Interviewer: The target is single-stranded DNA-binding protein: MKYIVSRIERVKKEGKAKETGNPYSLDFTNITVLVPVSDTDQYGSKETTYQYGSADNFAKLDALRGKLPCEVEMDLGIEMDKYGNPKTVFTDVKLPQAIKA

The starting nanobody, numbered sequentially like the target, is: QVQLVESGGGLVQAGDSLRLSCAASGLTSSIDAMGWFRQAPGREREFVASIIVKDGKTYGTDSVKGRFAISRDNAKNTMYLQMNSLKPEDTAVYYCAAYEIVNIGSIYTYWGQGTQVTVSS

Designer: All structures and binding effects here are computed predictions that experiments would have to confirm.

Interviewer: What happens on swapping the binder's isoleucine 52 to tryptophan and tyrosine 99 to valine?

Designer: Predicted affinity decreases sharply, so the starting design remains our template. There, Ile52 in CDR2 lies against target Ile78 and Met80, while Tyr99 in CDR3 meets target Ile78 and Pro86 and hydrogen-bonds to Thr88. Tryptophan may crowd its site, and valine lacks tyrosine's reach and hydroxyl, but the variant has no reliable pose to confirm either idea.

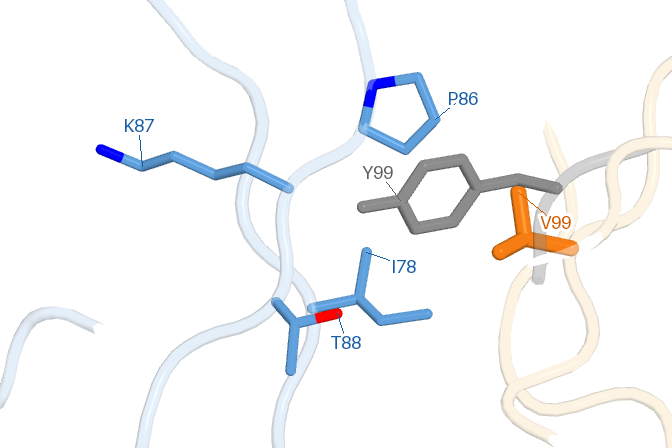
Tyrosine 99 to valine near target Ile78, Pro86 and Thr88, with the old side chain gray, the new orange and the target blue. Throughout, dashed lines are the polar contacts of just the one model drawn; the text goes by what most predictions agree on, which may be fewer bonds.

Interviewer: And alanine 33 to asparagine with glycine 105 to glutamate?

Designer: This variant outperforms the template in silico and replaces it. Asn33 in CDR1 rests against target Ile78 and Met80, which alanine only grazes. Glu105 in CDR3 adds a negative charge that pairs with target Lys46. The binder also shifts: its Lys54 gains a salt bridge to target Asp92, while its Ile52 and Tyr99 loosen from target Ile78. Neither swap can take sole credit.

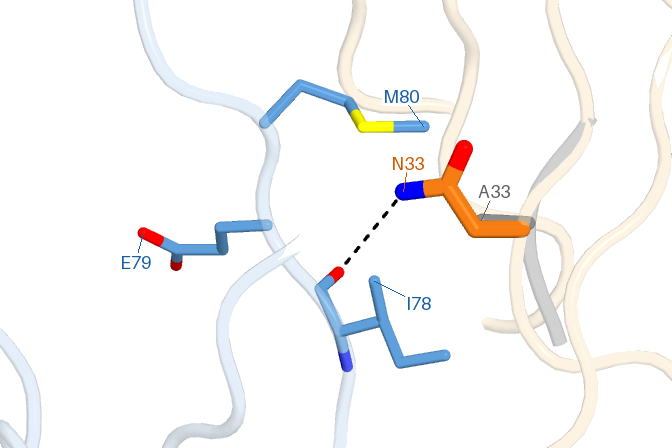
Alanine 33 to asparagine beside target Ile78, Glu79 and Met80.

Interviewer: What about threonine 28 to valine and lysine 54 to arginine?

Designer: The pair is predicted to be very damaging. Thr28 in CDR1 has no lasting target contact, and arginine could in principle preserve the bridge from CDR2 to target Asp92. No dependable pose emerges, and the contacts don't explain the loss.

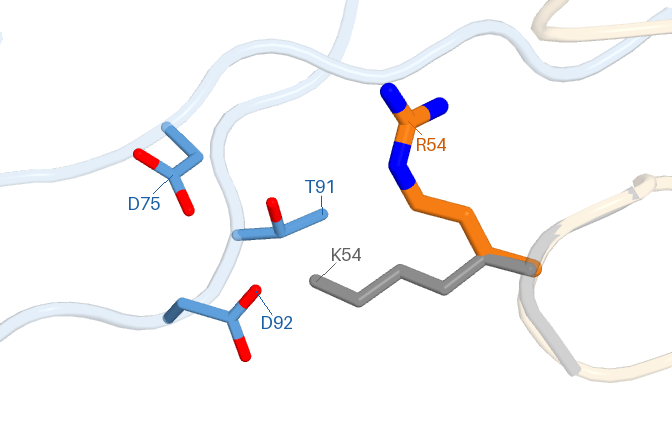
Lysine 54 to arginine, overlaid on the template's pose near target Asp75 and Asp92.

Interviewer: Suppose we return asparagine 33 to alanine and change glutamate 105 to threonine?

Designer: That is computed to be unfavorable. Alanine only brushes target Ile78 and Met80, and neutral threonine gives up the bridge to target Lys46. The pose shifts and loses the bridge to target Asp92 too, suggesting that these charge pairs help the template.

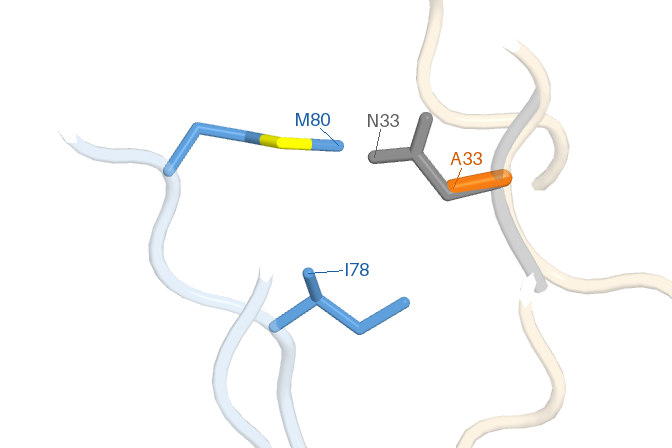
Asparagine 33 to alanine beside target Ile78 and Met80.

Interviewer: How about isoleucine 52 to tyrosine, tyrosine 59 to phenylalanine, isoleucine 101 to valine and isoleucine 107 to threonine?

Designer: Together they underperform badly in silico. Tyr52 gains a hydrogen bond to the backbone of target Ile78, but Phe59 in CDR2 loses contact with target Glu79. In CDR3, Val101 keeps target Leu76 and Ile78 while dropping Gly77. Thr107 only skims the surface, where isoleucine covers target Ile78, Pro86 and Lys87. Thinner hydrophobic packing may outweigh the new bond.

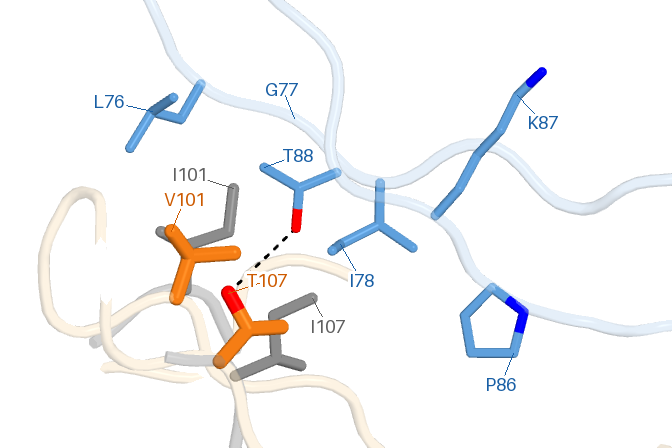
Isoleucine 101 to valine and isoleucine 107 to threonine near target Leu76, Ile78 and Pro86.

Interviewer: What comes of tyrosine 99 to phenylalanine with glutamate 105 to proline?

Designer: A large decrease in predicted affinity. Phe99 keeps target Pro86 but trades Met80 for Asn85, and Pro105 meets target Leu26 and Phe28 instead of bridging to Lys46. In the shifted pose, binder Ile104 loses target Tyr3 and Val35 and its backbone hydrogen bond to Tyr50. Proline's rigid backbone may contribute to that rearrangement.

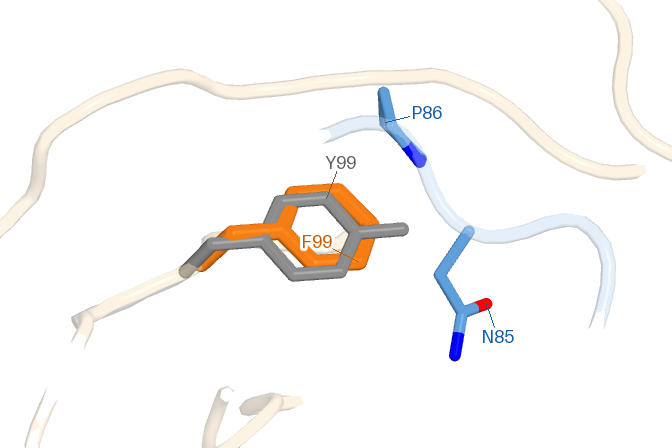
Tyrosine 99 to phenylalanine beside target Asn85 and Pro86.

Interviewer: And isoleucine 104 to phenylalanine with isoleucine 107 to asparagine?

Designer: These CDR3 swaps are computed to be highly unfavorable. Ile104 nestles among target Tyr3, Val35, Tyr50, Leu76 and Phe90, a hydrophobic pocket where a ring may not fit. Asparagine also puts a polar group where Ile107 covers a largely nonpolar patch. Both explanations are tentative, as the variant's placement is uncertain.

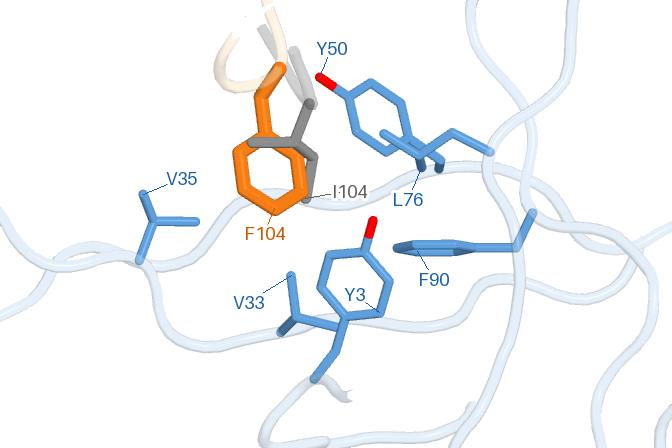
Isoleucine 104 to phenylalanine among target Tyr3, Val35, Tyr50, Leu76 and Phe90.

Interviewer: How does lysine 54 to serine fare alongside glutamate 100 to aspartate?

Designer: It underperforms by a wide margin in silico, with no trustworthy pose. Serine is short and uncharged, so it cannot form the salt bridge to target Asp92. Glu100 in CDR3 has no steady target partner, though shortening it could affect the loop.

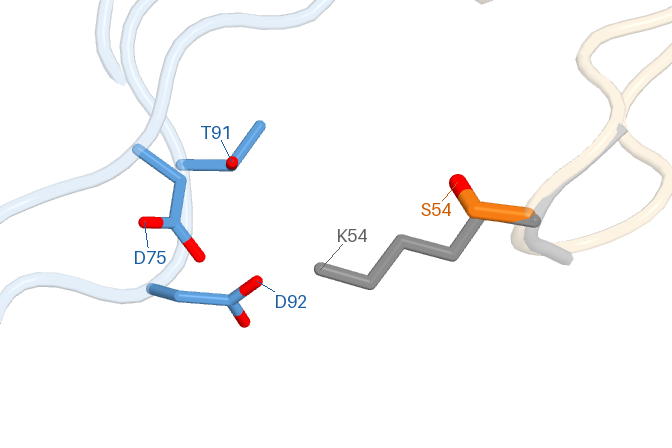
Lysine 54 to serine, overlaid on the template's pose near target Asp75 and Asp92.

Interviewer: Take serine 50 to valine, tyrosine 59 to methionine, isoleucine 101 to asparagine and glutamate 105 to asparagine. What follows?

Designer: Predicted affinity decreases, and the binder docks differently. In CDR2, Val50 meets target Ile78 and Pro86, and Met59 meets target Ile78 and Met80. Asn101 leaves the target's Leu76 to Ile78 stretch to hydrogen-bond with the Thr49 backbone, while Asn105 loses the bridge to target Lys46. The new contacts apparently fail to compensate.

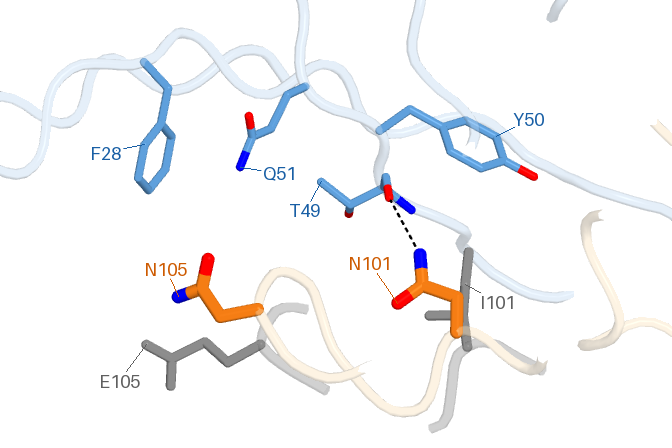
Isoleucine 101 to asparagine and glutamate 105 to asparagine near target Phe28 and Thr49.

Interviewer: What about isoleucine 101 to glutamine and isoleucine 104 to threonine?

Designer: That is predicted to be severely damaging. In a different pose, Gln101 hydrogen-bonds to the backbone of target Thr88, and Thr104 bonds to target Asn30 and Gln51. Most of the hydrophobic pocket contacts disappear. Polar groups already bond well with water, so their new bonds probably repay little of the lost burial.

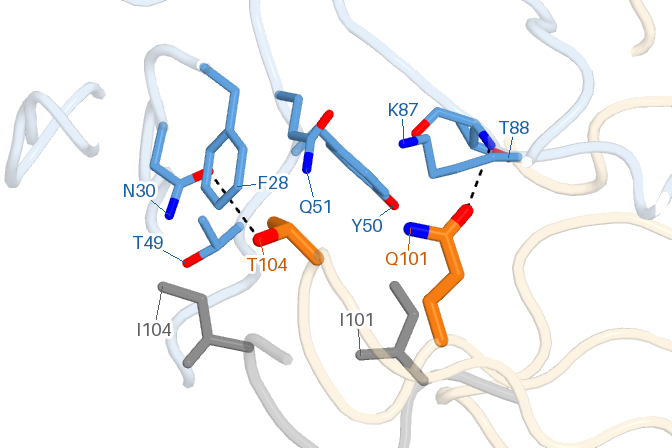
Isoleucine 101 to glutamine and isoleucine 104 to threonine near target Asn30, Gln51 and Thr88.

Interviewer: And tyrosine 59 to arginine with isoleucine 104 to valine?

Designer: Predicted affinity decreases steeply. Arg59 exchanges contact with target Glu79 for packing and a hydrogen bond at Met80. Val104 retains the backbone bond to target Tyr50 and touches Leu76, but no longer reaches Tyr3, Val35 or Phe90. Being one carbon smaller, it may underfill the pocket, although arginine could share the blame.

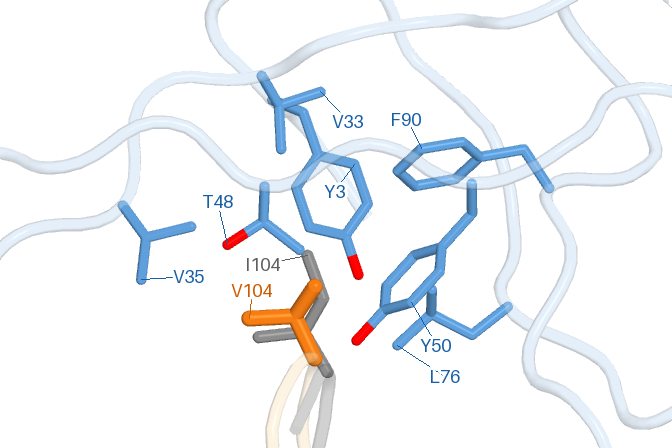
Isoleucine 104 to valine among target Tyr3, Val35, Tyr50, Leu76 and Phe90.

Interviewer: What do lysine 54 to phenylalanine and tyrosine 59 to threonine do?

Designer: They are computed to be strongly unfavorable. Phenylalanine has no charge to offer target Asp92, and threonine may be too short to reach target Glu79. That reasoning rests on the template, since the variant yields no convincing complex.

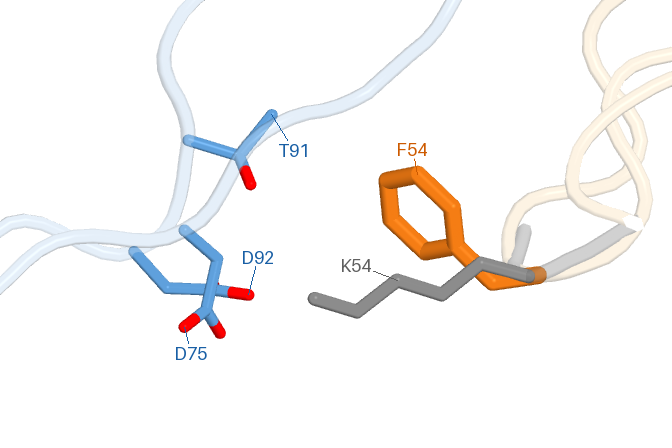
Lysine 54 to phenylalanine, overlaid on the template's pose near target Asp75 and Asp92.

Interviewer: How about tyrosine 59 to lysine with isoleucine 104 to phenylalanine?

Designer: This variant greatly underperforms in silico and cannot be placed reliably. Lysine removes the ring that lies against target Glu79. Both variants carrying Phe104 lack a clear pose, which fits an overcrowded pocket, but neither isolates that swap.

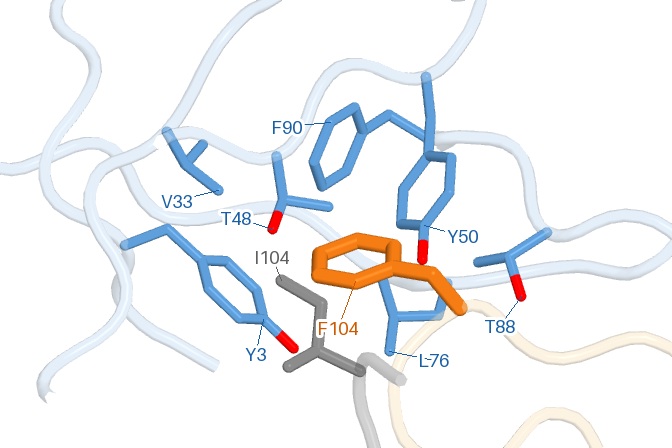
Isoleucine 104 to phenylalanine, overlaid on the template's pose near target Tyr3, Tyr50 and Phe90.

Interviewer: Suppose we combine aspartate 32 to asparagine, asparagine 33 to alanine, tyrosine 99 to phenylalanine and glutamate 105 to proline?

Designer: The combination is predicted to be damaging. Both CDR1 residues now only graze target Ile78, Phe99 trades target Met80 for Ile78, and Pro105 has no stable partner. The shifted binder gains a hydrogen bond to target Thr88 but loses the bridges to Lys46 and Asp92, which plausibly costs more.

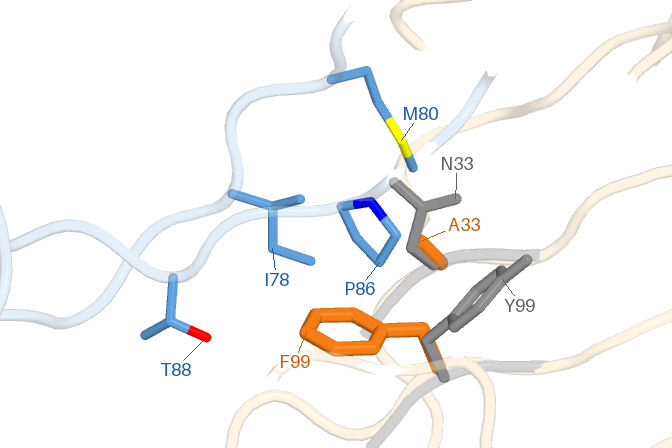
Tyrosine 99 to phenylalanine and asparagine 33 to alanine near target Ile78, Met80 and Pro86.

Interviewer: And tyrosine 99 to methionine with asparagine 103 to isoleucine?

Designer: Predicted affinity decreases greatly, leaving no credible pose. Flexible methionine may substitute poorly for the ring against target Met80 and Pro86. Asn103 in CDR3 scarcely reaches target Leu76, so its contacts reveal little about that swap.

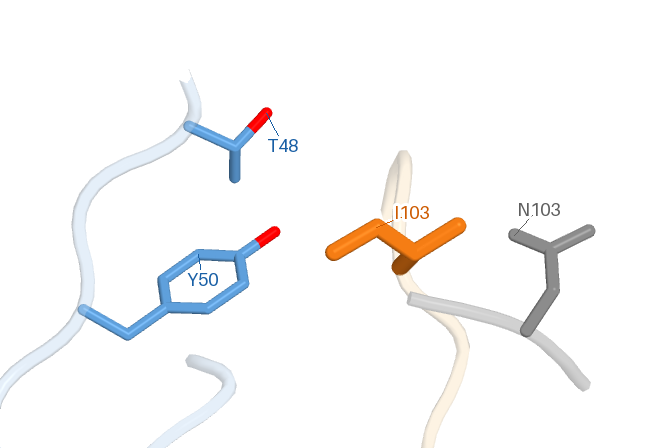
Asparagine 103 to isoleucine, overlaid on the template's pose near target Thr48 and Tyr50.

Interviewer: What about aspartate 32 to asparagine, asparagine 33 to alanine, lysine 54 to arginine and threonine 58 to leucine?

Designer: This set is predicted to be advantageous and becomes the template. Arg54, with its broad charged tip, bridges both target Asp75 and Asp92. Asn32 and Ala33 lie against target Ile78, binder Ile52 regains that contact, and binder Ile104 adds target Thr48. Leu58 in CDR2 makes no persistent contact. The double bridge is an appealing explanation, but Arg54 also appears in the very unfavorable variant with Val28, so any benefit seems to depend on the accompanying swaps.

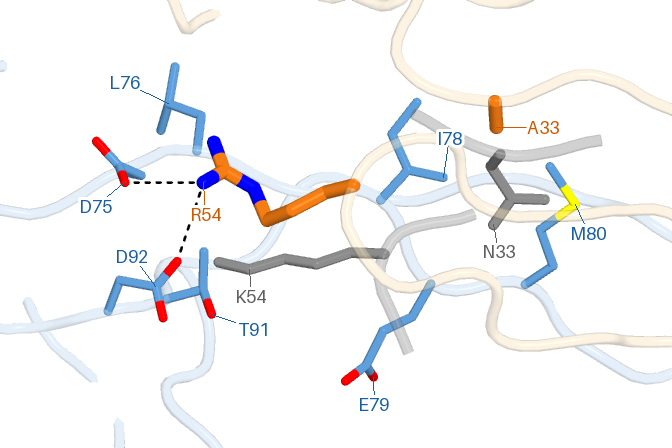
Lysine 54 to arginine and asparagine 33 to alanine near target Asp75, Ile78 and Asp92.

Interviewer: Which design is best overall?

Designer: That latest template, which far outperforms the start in silico and has a confidently predicted interface. It carries aspartate 32 to asparagine, lysine 54 to arginine, threonine 58 to leucine and glycine 105 to glutamate.

Its sequence is: QVQLVESGGGLVQAGDSLRLSCAASGLTSSINAMGWFRQAPGREREFVASIIVRDGKLYGTDSVKGRFAISRDNAKNTMYLQMNSLKPEDTAVYYCAAYEIVNIESIYTYWGQGTQVTVSS

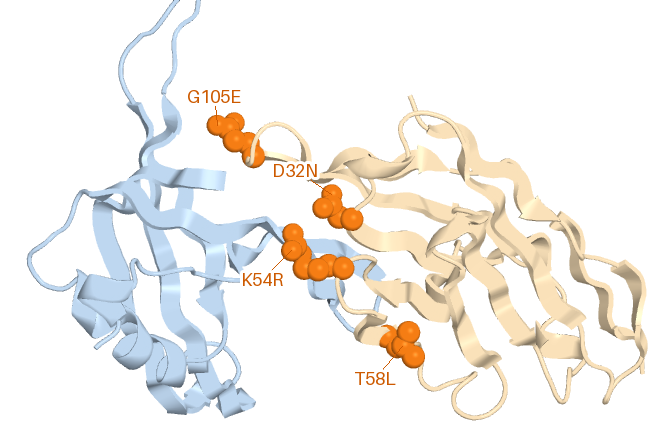
The final complex, with the target pale blue, the binder pale orange and side chains differing from the start as orange spheres.

Interviewer: What does this target want from a binder?

Designer: The predictions favor a hydrophobic center supported by charge pairs. In the binder, Ile104 fills the pocket around target Tyr50 and Phe90, while Ile101 and Ile107 cover the surface around target Ile78, joined by Asn32, Ala33 and Ile52. The binder's aromatic Phe47, Tyr59 and Tyr99 line the target's Glu79 to Pro86 stretch. For charge, the predictions favor glutamate at 105 facing target Lys46, and a positive residue at 54, arginine in the best design, facing target Asp75 and Asp92.

They disfavor variants that resize Ile104, make the CDR3 isoleucines polar, replace those two tyrosines or remove either charge, even when new hydrogen bonds appear. Because every variant combines swaps, each preference for a single position remains an inference.